The target is a bacterial CN hydrolase domain-containing protein: MKGLNVSYTSFSIAAPGRAYDGVTVGSDKWNELLGQQMAILEAAGAEQIVSGYAAAIGKFVNVNKYDSVEKSETVIAQLAASQLIEVEASGPFIEFERWFELIG

The starting binder is a nanobody, numbered sequentially along its chain: ELQLVESGGGLVQAGGSLTVSCAASGFTFSSYAMGWSRQAPGKERELVAMILTSGTTDYADTVEGRFTISRDNAKNTLYLQMNSLKPEDTAMYYCVAIDYFAFWFGPGGYFYWGQGTQVTVSG

Structure prediction before any mutation:
């Protein structure tokens, strides 16, 4: 069994952080902040799987894949520390194939 | 690389009409949501019209019913028809391509815009 090269998939619920207070969508400041988010995700090698609005629970959801859990933790920490997001929940998204390995 | 070149701005009297255009190059035009933003002196840039790849449109309350956004994917061209113009519509108008990369909340994205075209409404 090769456990040395396991990718990590994160599931996150987040809202705009305080850096966005009073910022108009499409303004120069909006682009600056979103550019910082994009740079943090790119530096960590984030692969976006899905992002959207989960209407059943009224929340914005993000699923991203990384080469390691440490990369995902770094992204969350950097986004939160820069006040770009407010994290409501974050943790692993466990696909059923992986799930059976863990319980098995 | 990505280039957006606006044209068609000018001076028009209140109540008049004007069409501004945007020639796009350096990206797959049909794959981007497009829009028009404007910036009046001393004000922030604001999105006034948007058109999705599906053709669905959305407008700021201040222009709804008066402005019409459209796109021609074969010509890589975006249009804004402005009718019933008011002095308050005076602004630099920017063509916008919207990149929906990595959004952790709400609709919106990173905005690419051109140099703009000036629309001045007198009277």
């Amino acid at each position: 069994m090769k456990g040395l090269n396991v990718s990590y998939t994160s599931f996150s619920i987040a809202a705009p952080g305080r850096a966005y207070d009073g910022v108009t969508v499409g303004s120069d400041k909006w682009n600056e902040l979103l550019g910082q988010q994009m740079a943090i995700l790119e530096a960590a090698g984030a692969e976006q799987i899905v992002s959207g609005y989960a209407a059943a629970i009224g929340k914005f959801v993000n699923v991203n894949k990384y080469d390691s859990v440490e990369k995902s933790e770094t992204v969350i920490a950097q986004l939160a520390a820069s006040q770009l997001i407010e994290v409501e929940a974050s943790g692993p998204f466990i696909e059923f194939e992986r799930w059976f390995e863990l319980i098995g | 690389e990505l280039q957006l070149v606006e044209s068609g701005g000018g001076l028009v009297q209140a109540g008049g009409s004007l069409t501004v255009s945007c020639a796009a190059s350096g990206f797959t035009f049909s794959s981007y949501a497009m829009g028009w933003s404007r910036q009046a002196p001393g004000k922030e840039r604001e999105l006034v019209a948007m058109i999705l790849t599906s053709g669905t449109t959305d407008y700021a309350d201040t222009v709804e019913g008066r402005f019409t956004i459209s796109r021609d994917n074969a010509k890589n061209t975006l249009y804004l028809q402005m009718n019933s113009l008011k002095p308050e519509d005076t602004a630099m108008y920017y063509c916008v391509a919207i990149d929906y990369f990595a959004f952790w909340f709400g609709p919106g994205g990173y905005f690419y815009w051109g140099q703009g075209t000036q629309v001045t409404v007198s009277g």

Every structure and binding effect here is a model's prediction, and none is an experimental finding.

Does F111->L, in the binder's CDR3 loop, leave predicted binding unchanged? Yes, it is about the same, and the start remains the baseline. F111 rests against target V25, G26 and W30, with a backbone hydrogen bond to N31. Leucine keeps only the G26 contact and that bond, which suggests that a smaller nonpolar side chain can suffice here.

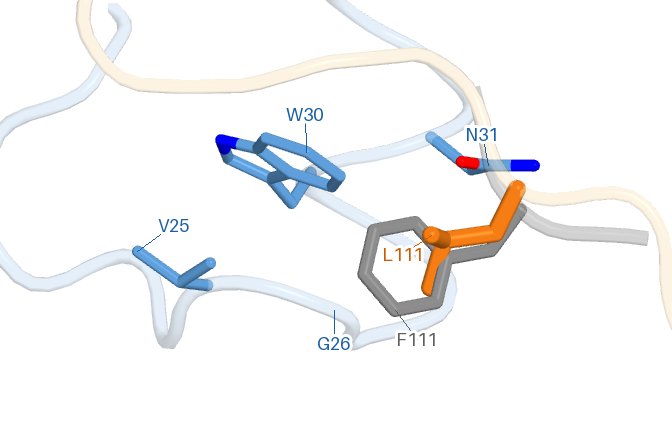
F111->L is shown with the old side chain in gray, the new one in orange, and target V25, G26, W30 and N31 in blue. Each close-up shows one of several predicted models, with close polar atoms joined by dashes; the text goes by what most predictions agree on, which may be fewer bonds.

Does the CDR3 mutant G109->P retain less predicted affinity than the baseline? No, it holds more, and becomes the baseline. Both residues make a backbone hydrogen bond to target W30, so proline may help by stiffening the loop. Nearby, binder W104 trades target N62 for A46, binder F105 trades A15 for L41 and N62, and binder F103 leaves L34.

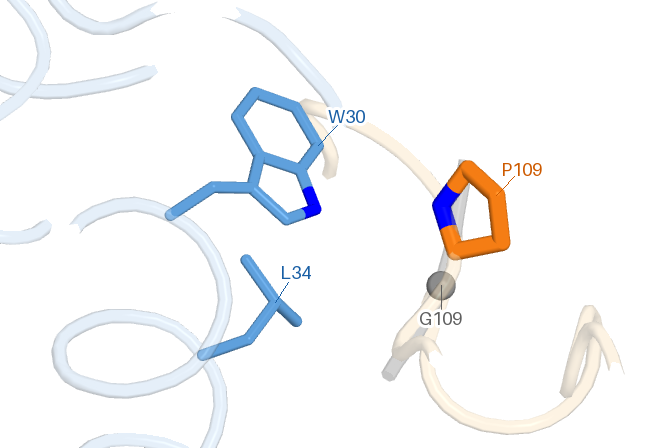
G109->P is shown beside target W30 and L34.

Is predicted binding increased, decreased or unchanged by G106->A in CDR3? Decreased, so glycine stays. G106 only grazes target Q37, whereas alanine leans on L34, and the binder's framework W113 loses contact with target D28. Even an added methyl group may shift how the loop sits.

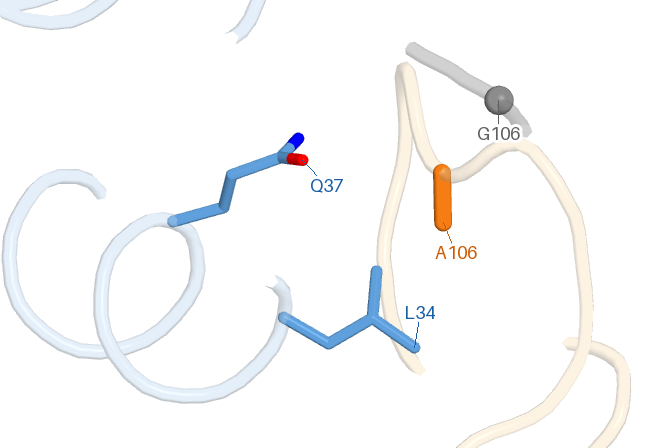
G106->A is shown with target L34 and Q37.

Are the CDR3 replacements A102->V, F111->N and Y112->L together positive, negative or null for predicted affinity? Strongly negative, most likely. No reliable bound arrangement emerges, so there are no new contacts to read. Binder A102 and Y112 only brush the target in the baseline, making the loss of F111's ring against target V25, G26 and W30 a plausible but unisolated cause.

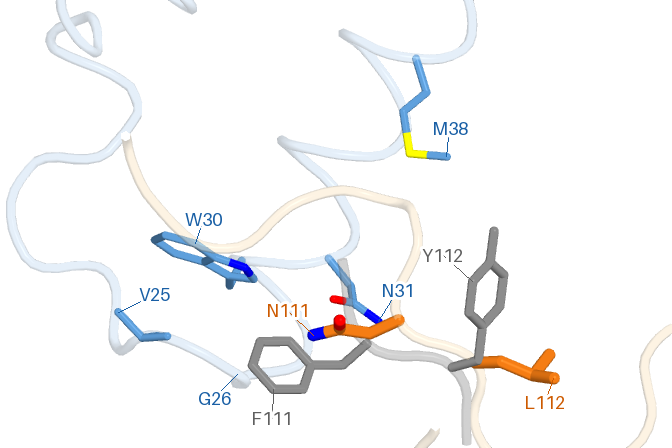
F111->N and Y112->L are laid onto the baseline pose near target V25, G26, W30, N31 and M38.

Do W104->H, G106->S and P109->N, all in CDR3, leave predicted binding unchanged? No, it goes down sharply, and the mutant cannot be placed with confidence. It gives up the tryptophan lying against target L41, A46 and Q48, along with a glycine and a proline that probably shape the loop. Any of these losses could matter.

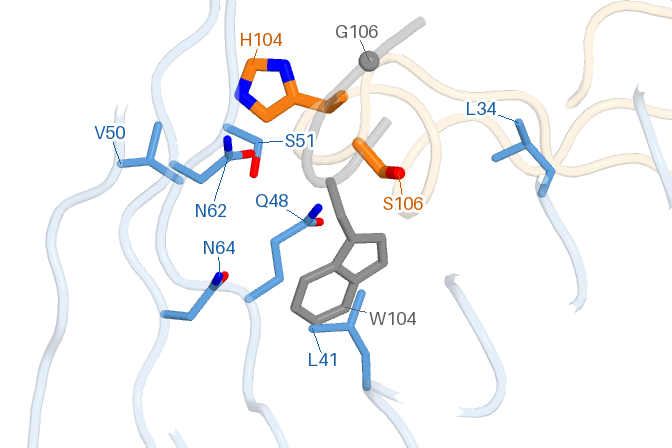
W104->H and G106->S are overlaid on the baseline pose near target L34, L41, Q48, S51 and N62.

Does the F111->W mutant retain less predicted affinity than the baseline? Yes, far less, with no dependable model of the complex. Phenylalanine fits against target V25, G26 and W30, and the smaller leucine is tolerated in the starting design, so tryptophan is probably too bulky for this spot.

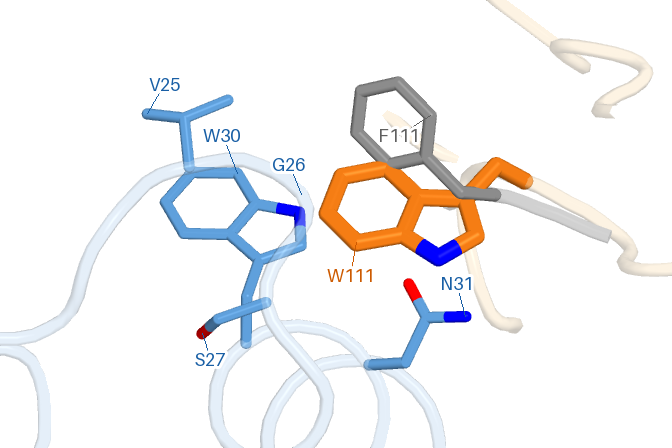
F111->W is laid onto the baseline pose beside target V25, G26, S27, W30 and N31.

Is predicted binding increased, decreased or unchanged by P107->H, G108->V and F111->T in CDR3? Greatly decreased. In the baseline, P107 nestles against target P16, Y20 and W30, G108 skims W30 and L34, and F111 also meets W30. The replacements may jointly disturb the fit around that tryptophan, but the mutant yields no trustworthy structure to check.

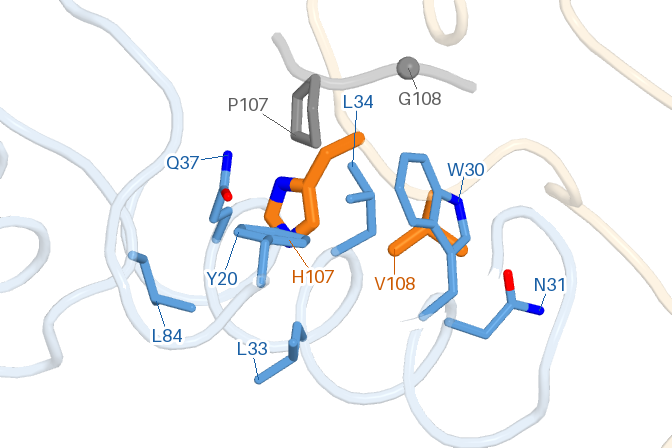
P107->H and G108->V are overlaid on the baseline pose near target Y20, W30, L34 and Q37.

How do D58->N in CDR2 and F103->G and P107->F in CDR3 rate together for predicted affinity: positive, negative or null? Null, most likely, and the baseline stands. Binder position 58 has no lasting target contact, and 103 touches only lightly before and after. F107 keeps target P16 and Y20, loses W30, and adds A15, Q37, F60 and I85. A wider footprint need not make a better design.

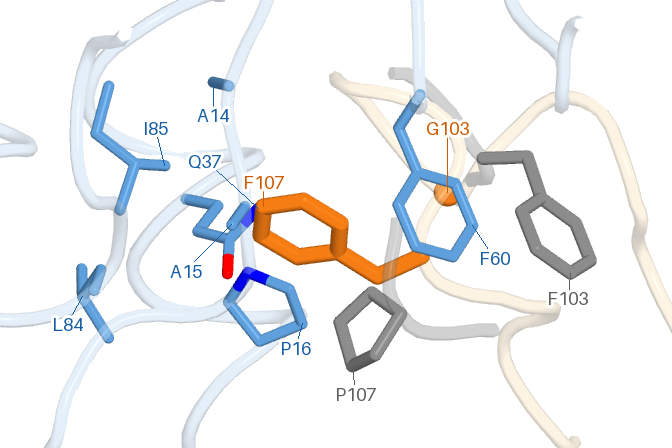
P107->F and F103->G are shown with target A15, P16, Q37, F60 and I85.

Does Y110->L in CDR3 leave predicted binding unchanged? No, it falls steeply. Leucine meets the same target residues as tyrosine, N31, L34 and M38, and binder G106 even gains a backbone hydrogen bond to target Q37. The contacts do not explain the loss, though a broad aromatic ring may cover this helix better than a branched chain.

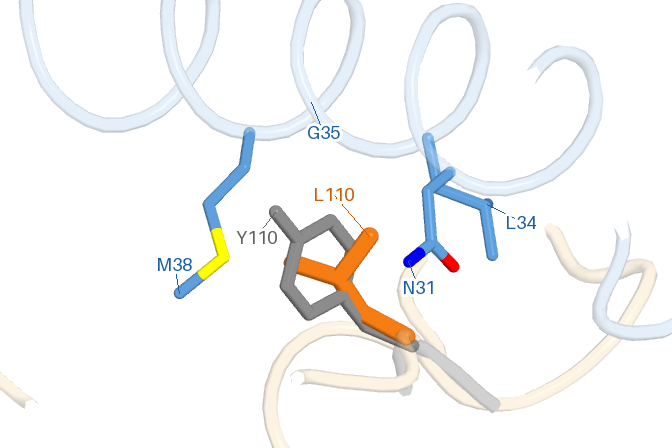
Y110->L is shown against target N31, L34, G35 and M38.

Does the mutant with T56->V in CDR2 and P107->A retain less predicted affinity than the baseline? No, it holds more, and both replacements are carried forward. Binder position 56 makes no persistent contact either way. A107 keeps target Y20 but releases P16 and W30, while binder F103 gains backbone hydrogen bonds to target Q48 and S51. The loop may settle better against the target's strand, though neither replacement can be credited alone.

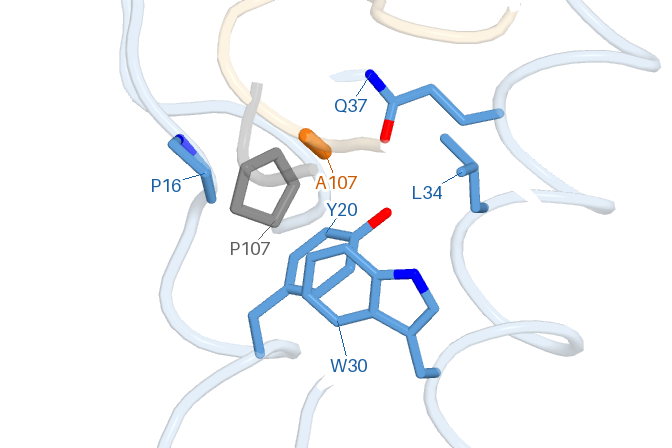
P107->A is shown with target P16, Y20, W30, L34 and Q37.

Is predicted binding increased, decreased or unchanged by F101->N, F103->G and A107->P in CDR3? Increased, and this mutant becomes the baseline. Where F101 only grazes target Q48, the amide of N101 forms a hydrogen bond with it, a natural polar pairing. The restored P107 lies against target P16, Y20, W30 and F60.

G103 gives up the backbone bonds to target Q48 and S51, and binder F105 loses its own to N62. Binder W104, however, gains backbone bonds to S51 and N62 and a contact with E47. The benefit may come from this rearrangement as a whole.

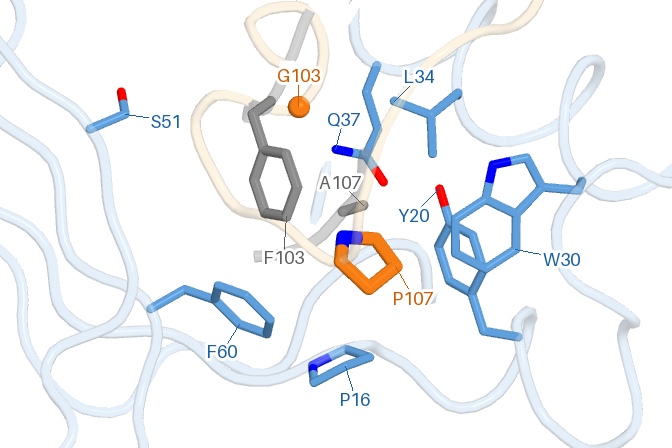
A107->P and F103->G are shown with target P16, Y20, W30, L34, S51 and F60.

Are F111->N and Y112->V together positive, negative or null for predicted affinity? Very negative, most likely. N111 keeps the backbone bond to target N31 but no longer covers V25, G26 and W30, and V112 loses a faint touch on M38. The salt bridge from the binder's framework R45 to target D28 also disappears. A small polar side chain seems a poor substitute for the ring at 111, although V112 may share the blame.

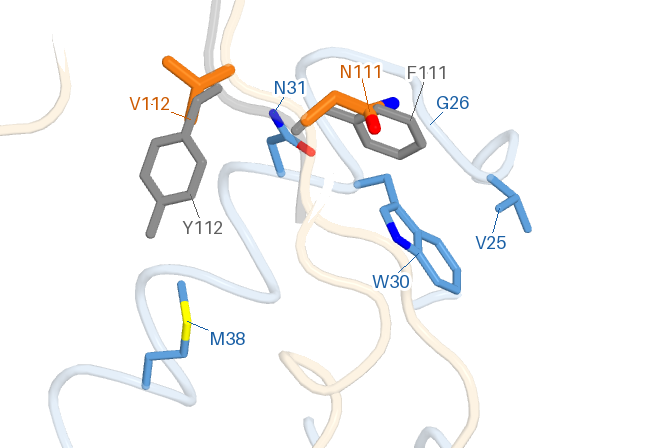
F111->N and Y112->V are shown with target V25, G26, W30, N31 and M38.

Do the CDR3 replacements F105->L, P107->W and P109->Y leave predicted binding unchanged? No, it drops a long way. F105 sits in a largely nonpolar pocket that includes target L41, V75, I76, L79 and I85, whereas L105 reaches only Q37. W107 spreads onto target A14, A15 and I85, and Y109 keeps the backbone bond to W30. Leaving the pocket is a likely cost, though it is not tested separately.

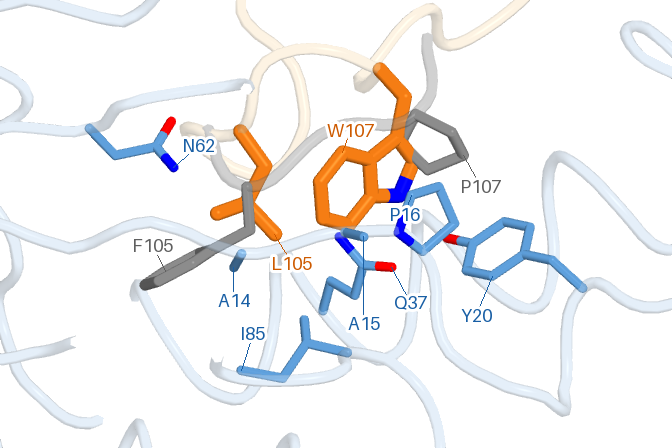
P107->W and F105->L are shown with target A14, P16, Y20, Q37, N62 and I85.

Does the mutant with A102->F, W104->F and P109->A retain less predicted affinity than the baseline? Yes, much less. F102 extends from target M38 to L41 and E42, while F104 lies on L34, Q37 and M38, away from tryptophan's site around A46, E47 and Q48. A109 keeps its backbone bond, but binder P107 loses target Y20 and W30. Together the replacements appear to unseat the loop.

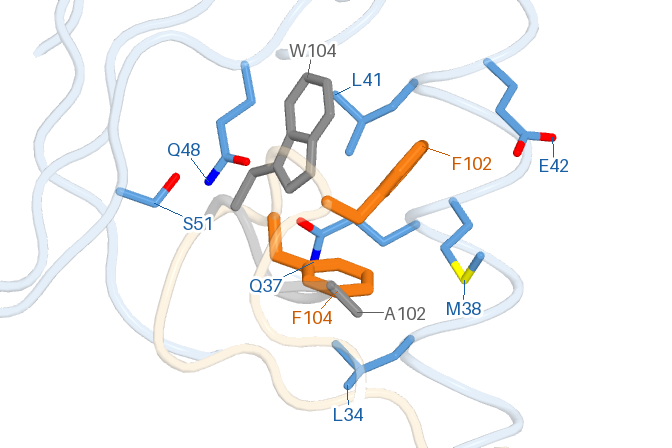
W104->F and A102->F are shown with target L34, Q37, M38, L41, E42 and Q48.

Is predicted binding increased, decreased or unchanged by P107->F with P109->A? Sharply decreased. F107 gains target A15 and Q37 but leaves W30, to which A109 still bonds, and binder W104 loses its backbone bonds to target S51 and N62. Since F107 is tolerated in an earlier mutant that retains P109, the trouble may lie in losing both prolines or in the different surrounding sequence.

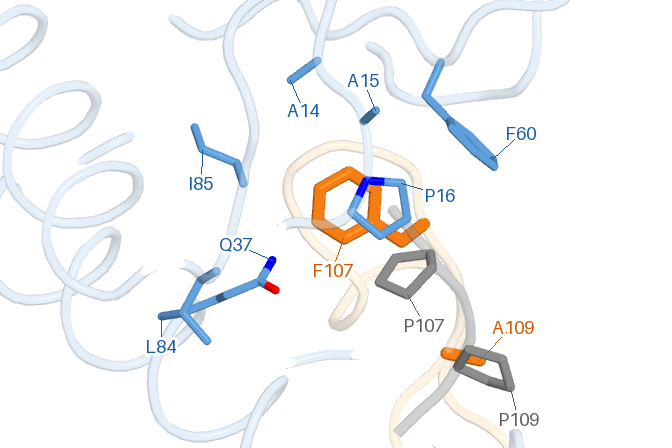
P107->F and P109->A are shown with target A15, P16, Q37 and F60.

How does F111->Q rate for predicted affinity: positive, negative or null? Strongly negative, most likely. Glutamine preserves the backbone bond to target N31 but loses the contacts with V25, G26 and W30, and binder F105 and P107 slip from target V75 and P16, respectively. As a lone replacement, this is the clearest sign that position 111 needs nonpolar surface.

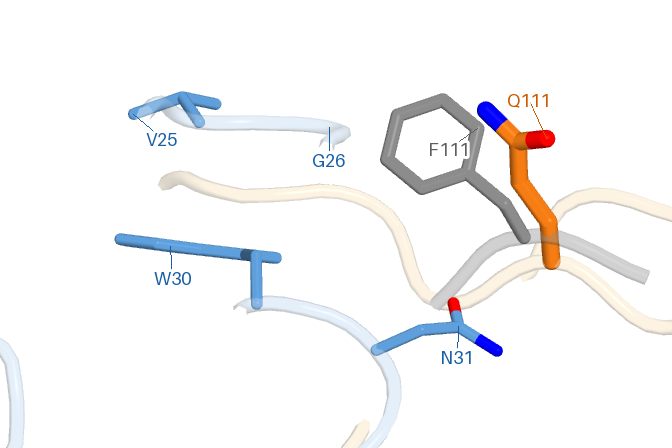
F111->Q is shown beside target V25, G26, W30 and N31.

Do W104->Y, Y110->Q and Y112->H leave predicted binding unchanged? No, it goes far down. Y104 keeps target L41 and Q48 and adds M38, but loses A46, E47, N64 and the backbone bond to N62. Q110 gains a hydrogen bond to the backbone of target N31 yet lets go of M38, and H112 has no stable contact. The new bond apparently cannot repay the lost aromatic surface, though the individual costs are unknown.

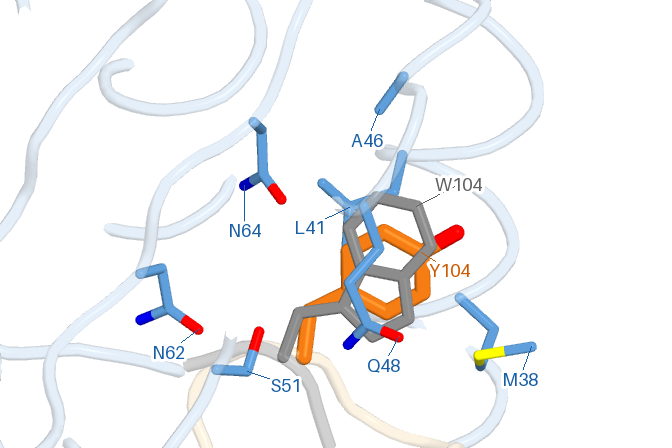
W104->Y is shown with target M38, L41, A46, Q48, S51, N62 and N64.

Does the mutant with F105->Y and F111->M retain less predicted affinity than the baseline? Yes, it retains less. Y105 forms a hydrogen bond with target N64 but loses S12, V75 and I76, perhaps because its hydroxyl suits the greasy pocket poorly. M111 keeps only target G26 and the bond to N31, just as the tolerated leucine does. That points toward Y105 without proving it responsible.

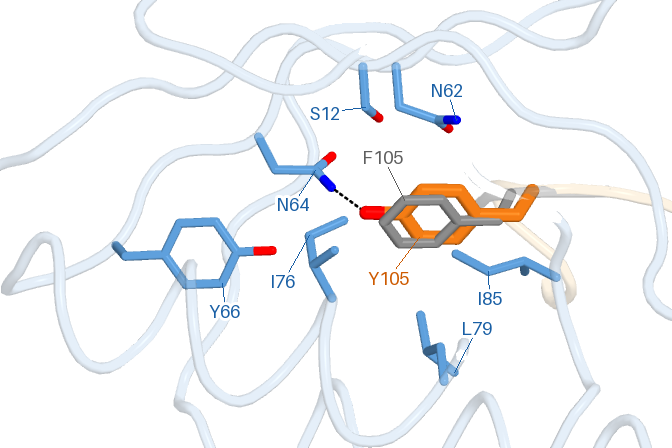
F105->Y is shown among target S12, N62, N64, I76, L79 and I85.

Is predicted binding increased, decreased or unchanged by V56->T, A102->F and P109->A? Greatly decreased, so the baseline stays. Binder position 56 still lacks a lasting contact, F102 adds target L34 to M38, and A109 keeps its bond to W30. Yet binder P107 loses target Y20 and W30, and binder G106 loses its bond to Q37. The other mutant carrying both F102 and A109 shares these losses, suggesting that one or both displace the loop.

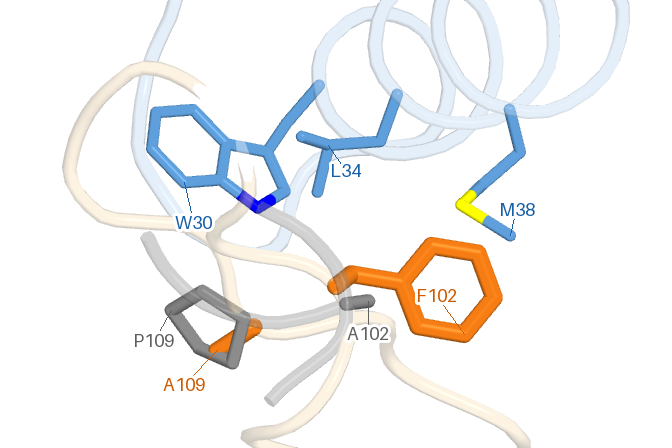
A102->F and P109->A are shown with target W30, L34 and M38.

The best design overall carries T56->V, F101->N, F103->G and G109->P, and is predicted to bind far better than the start: ELQLVESGGGLVQAGGSLTVSCAASGFTFSSYAMGWSRQAPGKERELVAMILTSGVTDYADTVEGRFTISRDNAKNTLYLQMNSLKPEDTAMYYCVAIDYNAGWFGPGPYFYWGQGTQVTVSG

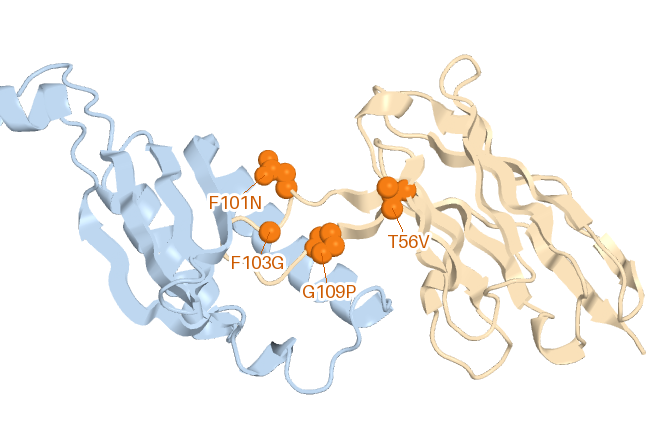
The final complex is shown with the target in pale blue, the binder in pale orange, and the side chains that differ from the start as orange spheres.

What, then, does this target want from a binder? The predictions favor a CDR3 with well-fitted hydrophobic anchors. Binder W104 lies across target L41 and A46 to Q48, with backbone bonds to S51 and N62. Binder F105 fills the pocket by target I76, L79 and I85, which W104 occupies in the starting design. Binder Y110 covers the target helix at N31, L34 and M38, where leucine is no substitute. Binder position 111 does best with a moderately sized nonpolar side chain, and poorly with glutamine or tryptophan.

Around these anchors, the predictions favor glycine at 106 and proline at 109. The best design also has small residues at 102 and 103, P107 against target Y20 and W30, N101 bonded to target Q48, and framework R45 and W113 by target D28, though their separate contributions are untested. The modelled outcomes argue against making the anchors polar, against combining added loop bulk with the loss of P109, and against accepting a new contact at the price of an anchor's fit.